Scientist: A tryptophan on a strand, with lysine and arginine side chains nearby, marks this site on the GCS light chain from Strongyloidea. The target sequence is: MPPILPGSSFTLHTGNLNNYLELVTRRHRNSSAEISAACKHLASTKIVFRMTESVFSPTTEVLQHTETDVKTTLKICLTSFSAEDVREAVRVTLETLQLGTLSQLIVSFPYDESADLSDEVWLEKVSPIWAAVEELVEKDIVHSIGVSDLDVDRLRLLRDASKEHPPTINHYSIDGCCAVPSELVEYAKSHDIQLLTHNDPRSFSLDADVLDSTDKITGLGTNLTNKWAARYTIWIRSRSVMAAKGYFVHFVRN

The starting minibinder, 66 residues long, is: MEKTLTKEEIPEELKEKIKEALKENGYEFEYDEGAVEVDGFYYFKSENALLQFNEDYEVLDVSPPF

Co-folded model of the target and the binder:
Amino acid sequence: MPPILPGSSFTLHTGNLNNYLELVTRRHRNSSAEISAACKHLASTKIVFRMTESVFSPTTEVLQHTETDVKTTLKICLTSFSAEDVREAVRVTLETLQLGTLSQLIVSFPYDESADLSDEVWLEKVSPIWAAVEELVEKDIVHSIGVSDLDVDRLRLLRDASKEHPPTINHYSIDGCCAVPSELVEYAKSHDIQLLTHNDPRSFSLDADVLDSTDKITGLGTNLTNKWAARYTIWIRSRSVMAAKGYFVHFVRN
Amino acid sequence: MEKTLTKEEIPEELKEKIKEALKENGYEFEYDEGAVEVDGFYYFKSENALLQFNEDYEVLDVSPPF
């Protein structure tokens, strides 16, 4: 395997978190805390990793040609307005998990960078990303598509600008006991948009200790920039159980 | 292994945790399904969410419905 050189990128795969005893016995405050706990666990237990096409996956991960009646979801947390990061996150997920499709894809745009933009400039920056998402739907790779943490104005803007496949999900943060605004509830209801809730902060960031854990796992040092993170879940419809949950965390080595 | 619990077989404490988890996420409680116990986890399906609990009945995940 060639090393990951400075300027190149790689992805860390946590494996199925349901298989890790420490993690299955405790509740994590949010996705960032869950990633941190998973990475610390993996680094401390000396689980051996295998790298395939720049994805580090634990060798204990059992990849099965399993249930055909599953719901697979992926939520991508972007740190920049990059359509290629969305395409890569989907590709890495499908290839690593040996899946043909995703049931549901949710894209979280960079929150802090979005907050400083006018709605017009914001739309210009997200439109190429949404075009990539629409292409995935057209290729029958992803069946249901959504966004995260959009207010009603930006949700309307993106839906109106979408050519064939507007978002039908808004995954809205209730972190800090925030209620979903009534205007957003009414808009979602009147346009058949699934309004879902989550408890992550709108501004996604990794805990700094993830870098130390990643170095212990990969040997690539701590001079890393996180480009995106993605959370997946796999539920078995016929049995109503979760088969897997895990993360992909993508870094550029500086 | 996997064990299906009828709604009558679900422990009362777990029922209260299911109700709390749904309410915390702004969802109405609906109770017409059983639960599944697998390897120390409990799983519950509702109209609005899929729920995972640990062996102490703490909610671990709230996922979109099927």

What does it touch?

Colleague: Its strands cover that tryptophan, the target's Trp235, along with Val241 and Met242, while the end of its first helix meets the target's Thr197. All structures and effects here come from computation, with nothing measured by experiment. Each trial makes substitutions in the parent, the best binder so far.

Scientist: What does Tyr43Phe + Asp61Ser do?

Colleague: It is predicted to bind far worse. In the parent, Tyr43 rests against the target's Trp235, Val241 and Met242, and Asp61 forms a salt bridge with its Arg231. Losing the hydroxyl or the charge could be responsible, but the variant cannot be placed reliably, so its contacts are unknown.

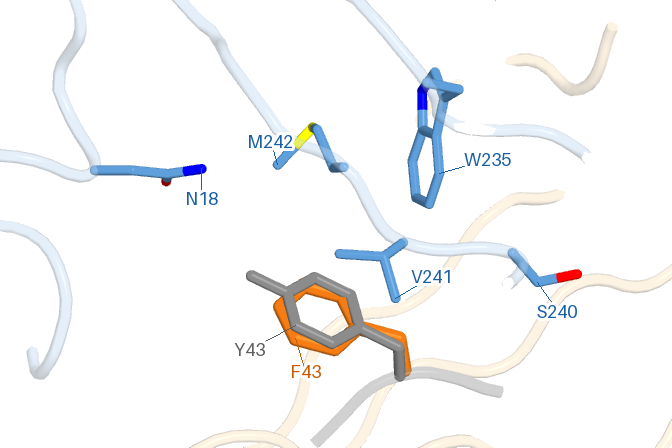
Tyr43Phe near the target's Trp235, Val241 and Met242, with the old side chain gray, the new one orange and target residues blue. The close-ups each come from a single predicted structure, whose polar contacts are dashed; the discussion ignores those that don't recur across predictions.

Scientist: And Phe41Leu + Leu51Met + Glu55Gln + Leu60Phe?

Colleague: Predicted binding is far worse, again without a trustworthy pose. The parent's Phe41 lies against the target's Asn18 and Val24, while Leu51 and Leu60 only graze the target and Glu55 makes no lasting contact. These contacts do not identify the cause.

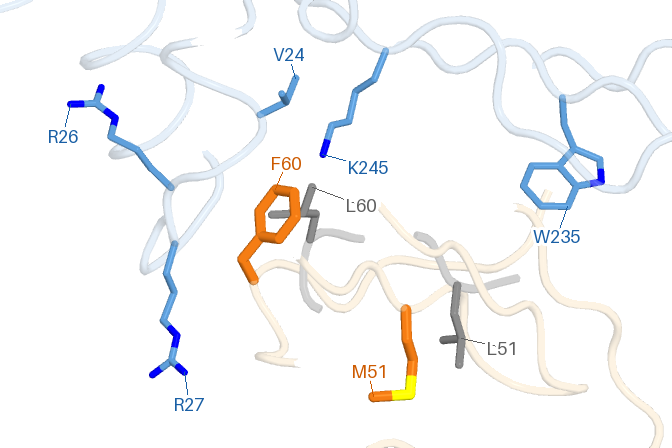
Leu60Phe and Leu51Met with the target's Val24, Arg26, Arg27, Trp235 and Lys245.

Scientist: How about Phe41Leu + Pro65Ala?

Colleague: This pair is predicted to bind better and becomes the parent. Leu41 keeps the target's Val24 and trades Asn18 for Thr25. The backbone hydrogen bond at binder position 65 moves from the target's Lys71 to Gln104, perhaps because removing proline frees the tail. Neither substitution gets sole credit, but leucine at 41 is evidently tolerable.

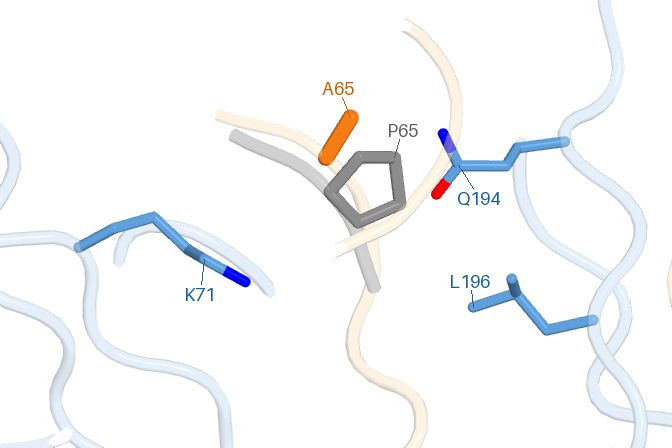
Pro65Ala with the target's Lys71, Gln194 and Leu196.

Scientist: What happens with Asp61His + Ala65Arg?

Colleague: The variant is predicted to bind far worse. His61 still touches the target's Arg231 and Met242, but the salt bridge is gone. Arg65 bonds through its backbone to the target's Lys71, bringing positive charge to an already basic area. Both changes plausibly spoil the charge match.

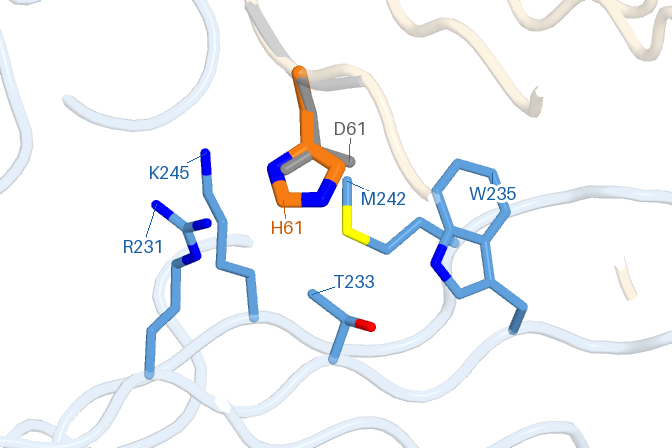
Asp61His with the target's Arg231, Met242 and Lys245.

Scientist: And Tyr43Met + Val62His?

Colleague: Far worse binding is predicted. Met43 retains the target's Val241 and Met242 but loses Trp235, while position 62 stays marginal, brushing the target's Thr197 instead of Leu196. Since phenylalanine at 43 also appears in a losing variant, tyrosine may offer more than hydrophobic bulk.

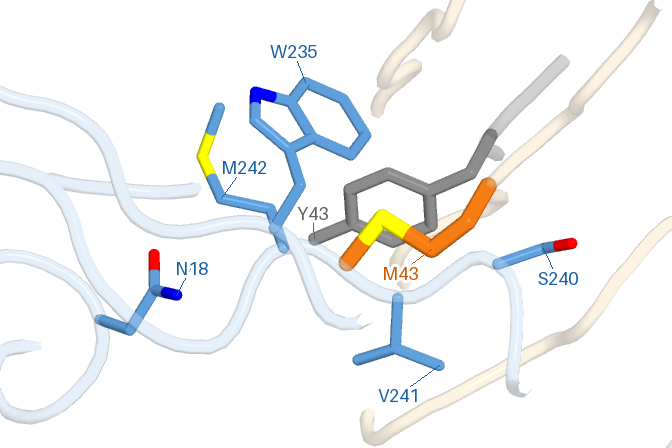
Tyr43Met with the target's Trp235, Val241 and Met242.

Scientist: What about Tyr27Phe + Glu33Tyr + Phe44Val + Ser63Glu?

Colleague: It is predicted to bind better, and all four carry forward. Ser63 hydrogen-bonds to the target's Trp235; the longer, charged Glu63 keeps that bond, adds one to Thr233 and forms a salt bridge with Lys71. Phe27 gives up tyrosine's bond to the target's Leu195 backbone and settles against Gln194 and Leu196. Positions 33 and 44 stay off the interface, so 27 and 63 are the likelier contributors.

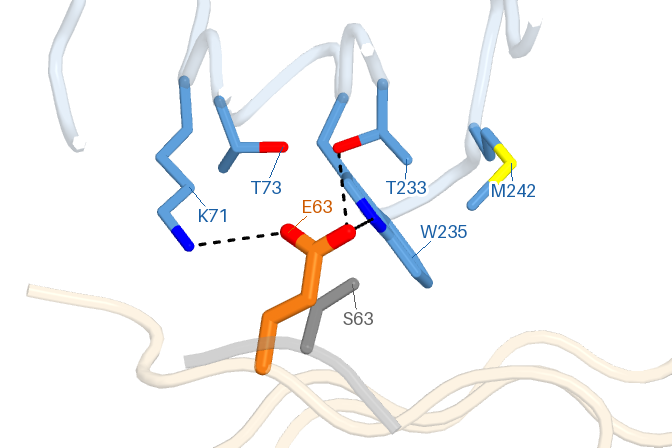
Ser63Glu with the target's Lys71, Thr233 and Trp235.

Scientist: How does Glu24Arg + Asn25Ser fare?

Colleague: It is predicted to bind worse. Arg24, like the glutamate, touches the target's Ile174 and Thr197. Asn25, however, hydrogen-bonds to the target's Thr197 and Gln194 and leans on Leu196, whereas Ser25 has only a backbone link to Thr197. Serine may be too short to sustain that network.

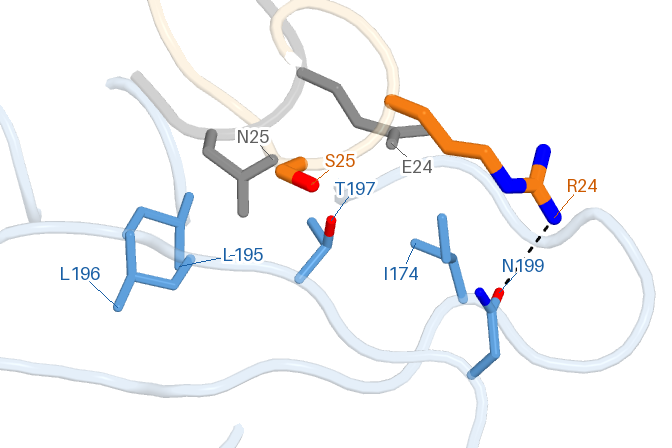
Asn25Ser and Glu24Arg with the target's Ile174, Leu196 and Thr197.

Scientist: What of Thr6Ser + Gly26Phe + Val38Lys + Lys45Glu?

Colleague: Predicted binding is better, making this the new parent. Gly26 has no side chain to offer, whereas Phe26 covers a hydrophobic patch of the target's Val180, Val185 and Leu195. Lys45 merely touches the target's Ser240; Glu45 hydrogen-bonds to it and pairs with Arg237. Ser6 and Lys38 make no lasting contact. Added burial and charge pairing probably both help, though they are not separated here.

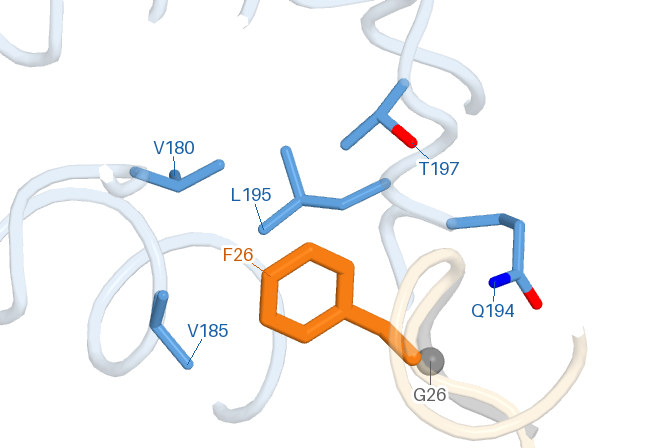
Gly26Phe with the target's Val180, Val185 and Leu195.

Scientist: Then Phe26Met + Phe27Leu + Val36Asn + Glu58Ala?

Colleague: That set is predicted to bind far worse. Met26 loses the target's Val185, and Leu27 only skims Gln194 and Leu196. Asn36 exchanges nonpolar contact with the target's Val241 for backbone bonds to Arg239 and Ser240, and Ala58 no longer reaches Arg27. The new polar bonds apparently cannot replace the lost packing.

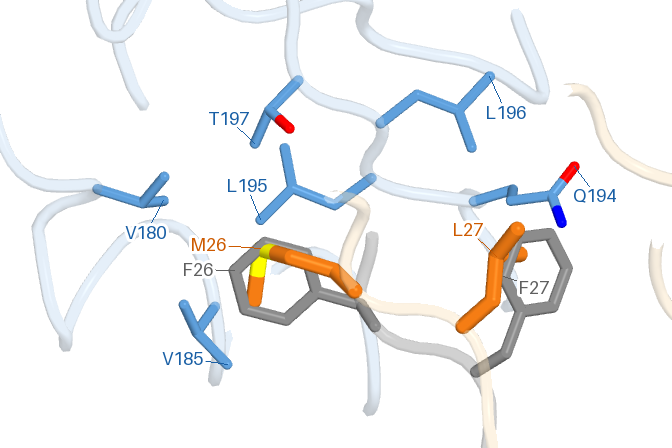
Phe26Met and Phe27Leu with the target's Val180, Val185, Gln194, Leu195 and Leu196.

Scientist: And Glu24Val + Val59Tyr + Glu63Thr + Ala65Tyr?

Colleague: The prediction is far worse binding. Thr63 loses glutamate's salt bridge to the target's Lys71 and its hydrogen bonds to Thr73, Thr233 and Trp235. Val24 withdraws from the target's Ile174 and Thr197, and position 59 remains peripheral. Tyr65 gains contacts with the target's Lys71, Trp235 and Arg237, seemingly too little to compensate.

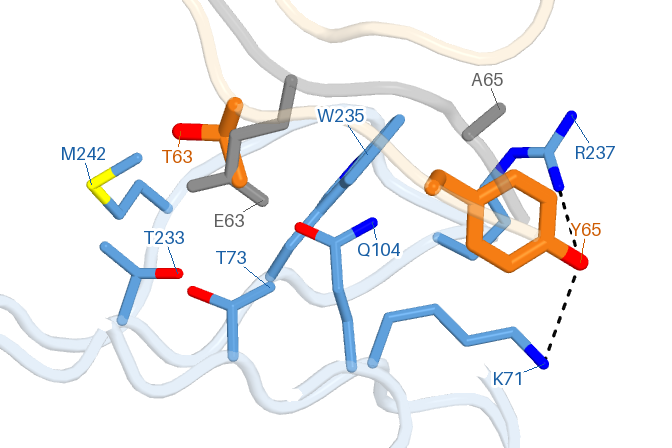
Glu63Thr and Ala65Tyr with the target's Lys71, Thr73, Thr233, Trp235 and Arg237.

Scientist: What does Phe26Val + Phe27Leu + Glu45Gly + Asn54Tyr give?

Colleague: It too is predicted to bind far worse. Val26 touches the target's Lys189 and Leu195 but neither valine of the patch, and Leu27 loses Leu196. Gly45 cannot pair with the target's Arg237. Tyr54 abandons asparagine's bond to the target's Thr25 backbone and lies against Arg27. Several anchors go at once, so the blame is uncertain.

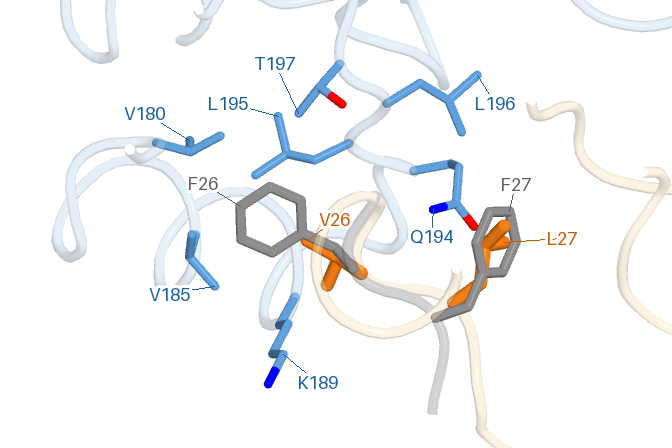
Phe26Val and Phe27Leu with the target's Val180, Val185, Lys189, Leu195 and Leu196.

Scientist: How about Phe26Asn + Glu45Lys + Leu50Gln + Val59Ala?

Colleague: This one is predicted to bind worse. Asn26 bonds to the target's Leu195 backbone instead of covering the hydrophobic patch. Lys45 restores the starting charge and forfeits the bridge to the target's Arg237. Gln50 keeps the target's Trp235 but loses Arg237, and position 59 stays marginal. The contacts do not explain why this drop is milder.

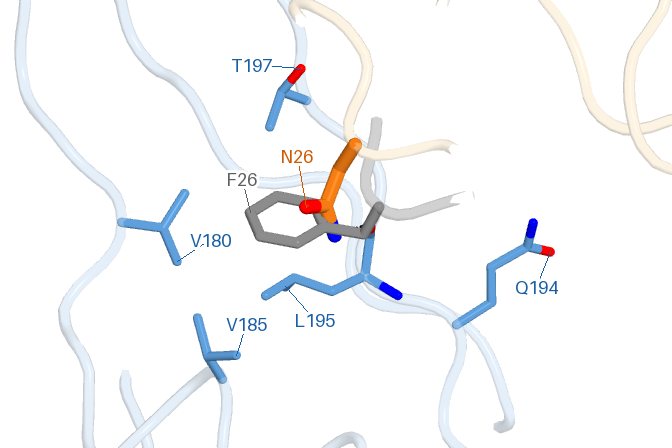
Phe26Asn with the target's Val180, Val185 and Leu195.

Scientist: And Asn25Gln + Phe26Trp + Phe27His + Asn54Glu?

Colleague: Binding is predicted to be far worse. Trp26 covers the same patch as phenylalanine, and Gln25 keeps the bonds to the target's Thr197, though not Gln194. The clearer losses are His27, which leaves the interface, and Glu54, which trades the target's Thr25 for Arg27. Covering the patch alone seems insufficient.

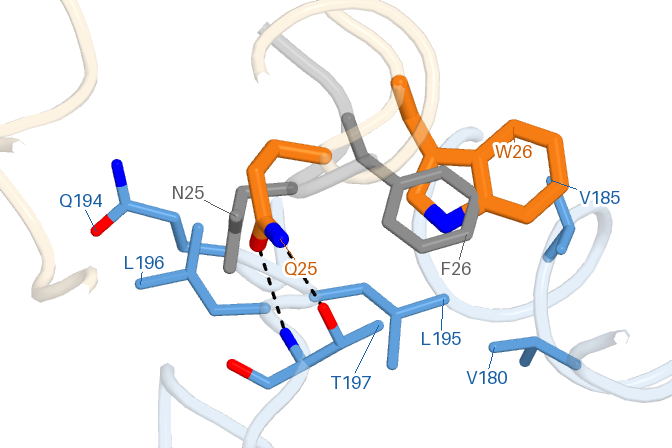
Phe26Trp and Asn25Gln with the target's Val180, Val185, Gln194, Leu195 and Thr197.

Scientist: What about Asp39Gly + Leu41Tyr + Asn54Met + Glu63Val?

Colleague: It is predicted to bind far worse, with no dependable placement. In the parent, Asp39 touches the target's Leu21, and Leu41 and Asn54 meet its Thr25. Valine cannot supply Glu63's charge or hydrogen bonds, a plausible cause that remains unconfirmed.

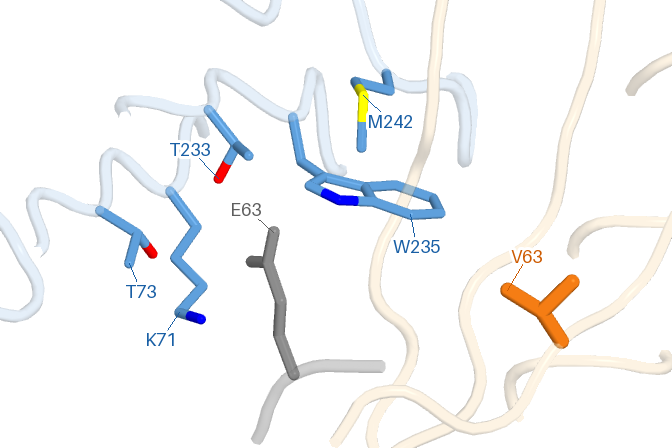
Glu63Val, laid onto the parent's pose, with the target's Lys71, Thr73, Thr233 and Trp235.

Scientist: And Glu24Tyr + Phe27His + Leu60Tyr + Ala65Asp?

Colleague: Predicted binding is far worse, and the binder shifts. Tyr24 takes over the patch Phe26 covers in the parent, and His27 turns to the target's Asp192. Tyr60 leaves the target's Arg27 for His28 and Glu34, while Asp65 forms salt bridges with Lys71 and Arg237. The binder's Asn25 loses its bonds to the target's Gln194 and Thr197, so the new contacts may come at the expense of the overall fit.

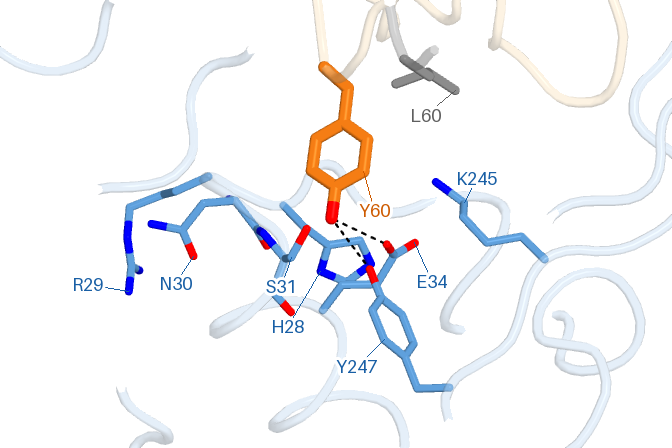
Leu60Tyr with the target's His28, Glu34 and Lys245.

Scientist: Which design comes out best overall?

Colleague: The parent carrying Phe41Leu + Pro65Ala, then Tyr27Phe + Glu33Tyr + Phe44Val + Ser63Glu, then Thr6Ser + Gly26Phe + Val38Lys + Lys45Glu. It is predicted to bind far better than the start, with a confidently modelled interface. Its sequence is: MEKTLSKEEIPEELKEKIKEALKENFFEFEYDYGAVEKDGLYYVESENALLQFNEDYEVLDVEPAF

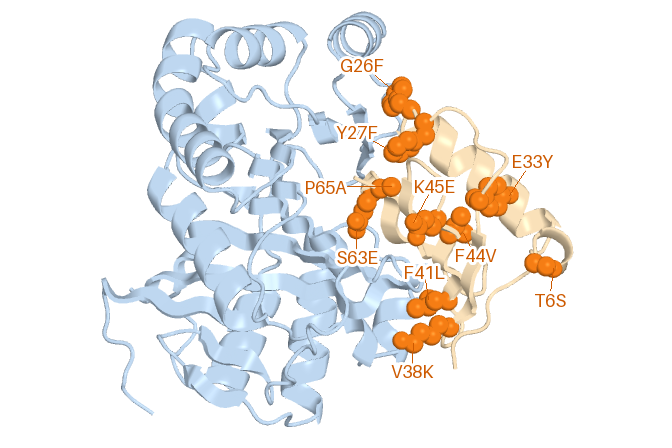
The final complex, with the target pale blue, the binder pale orange and side chains that differ from the start as orange spheres.

Scientist: So what does this target want from a binder?

Colleague: The predictions favor acidic side chains facing its basic ones: the binder's Glu45, Asp61 and Glu63 opposite the target's Arg237, Arg231 and Lys71, with Glu63 long enough to hydrogen-bond to Trp235 as well. They favor Tyr43 and Leu50 against that tryptophan, and phenylalanines at 26 and 27 over the target's Val180, Val185, Leu195 and Leu196. The binder's Asn25 and Asn54 supply hydrogen bonds at the target's Thr197 and Thr25, while Leu41 and Ala65 are favored as a pair.

Because substitutions come in groups, each preference is an inference. Still, the predictions argue against removing those acids, replacing Tyr43, putting smaller or polar residues at 26 and 27, or adding bulk that displaces the binder from its existing hydrogen bonds.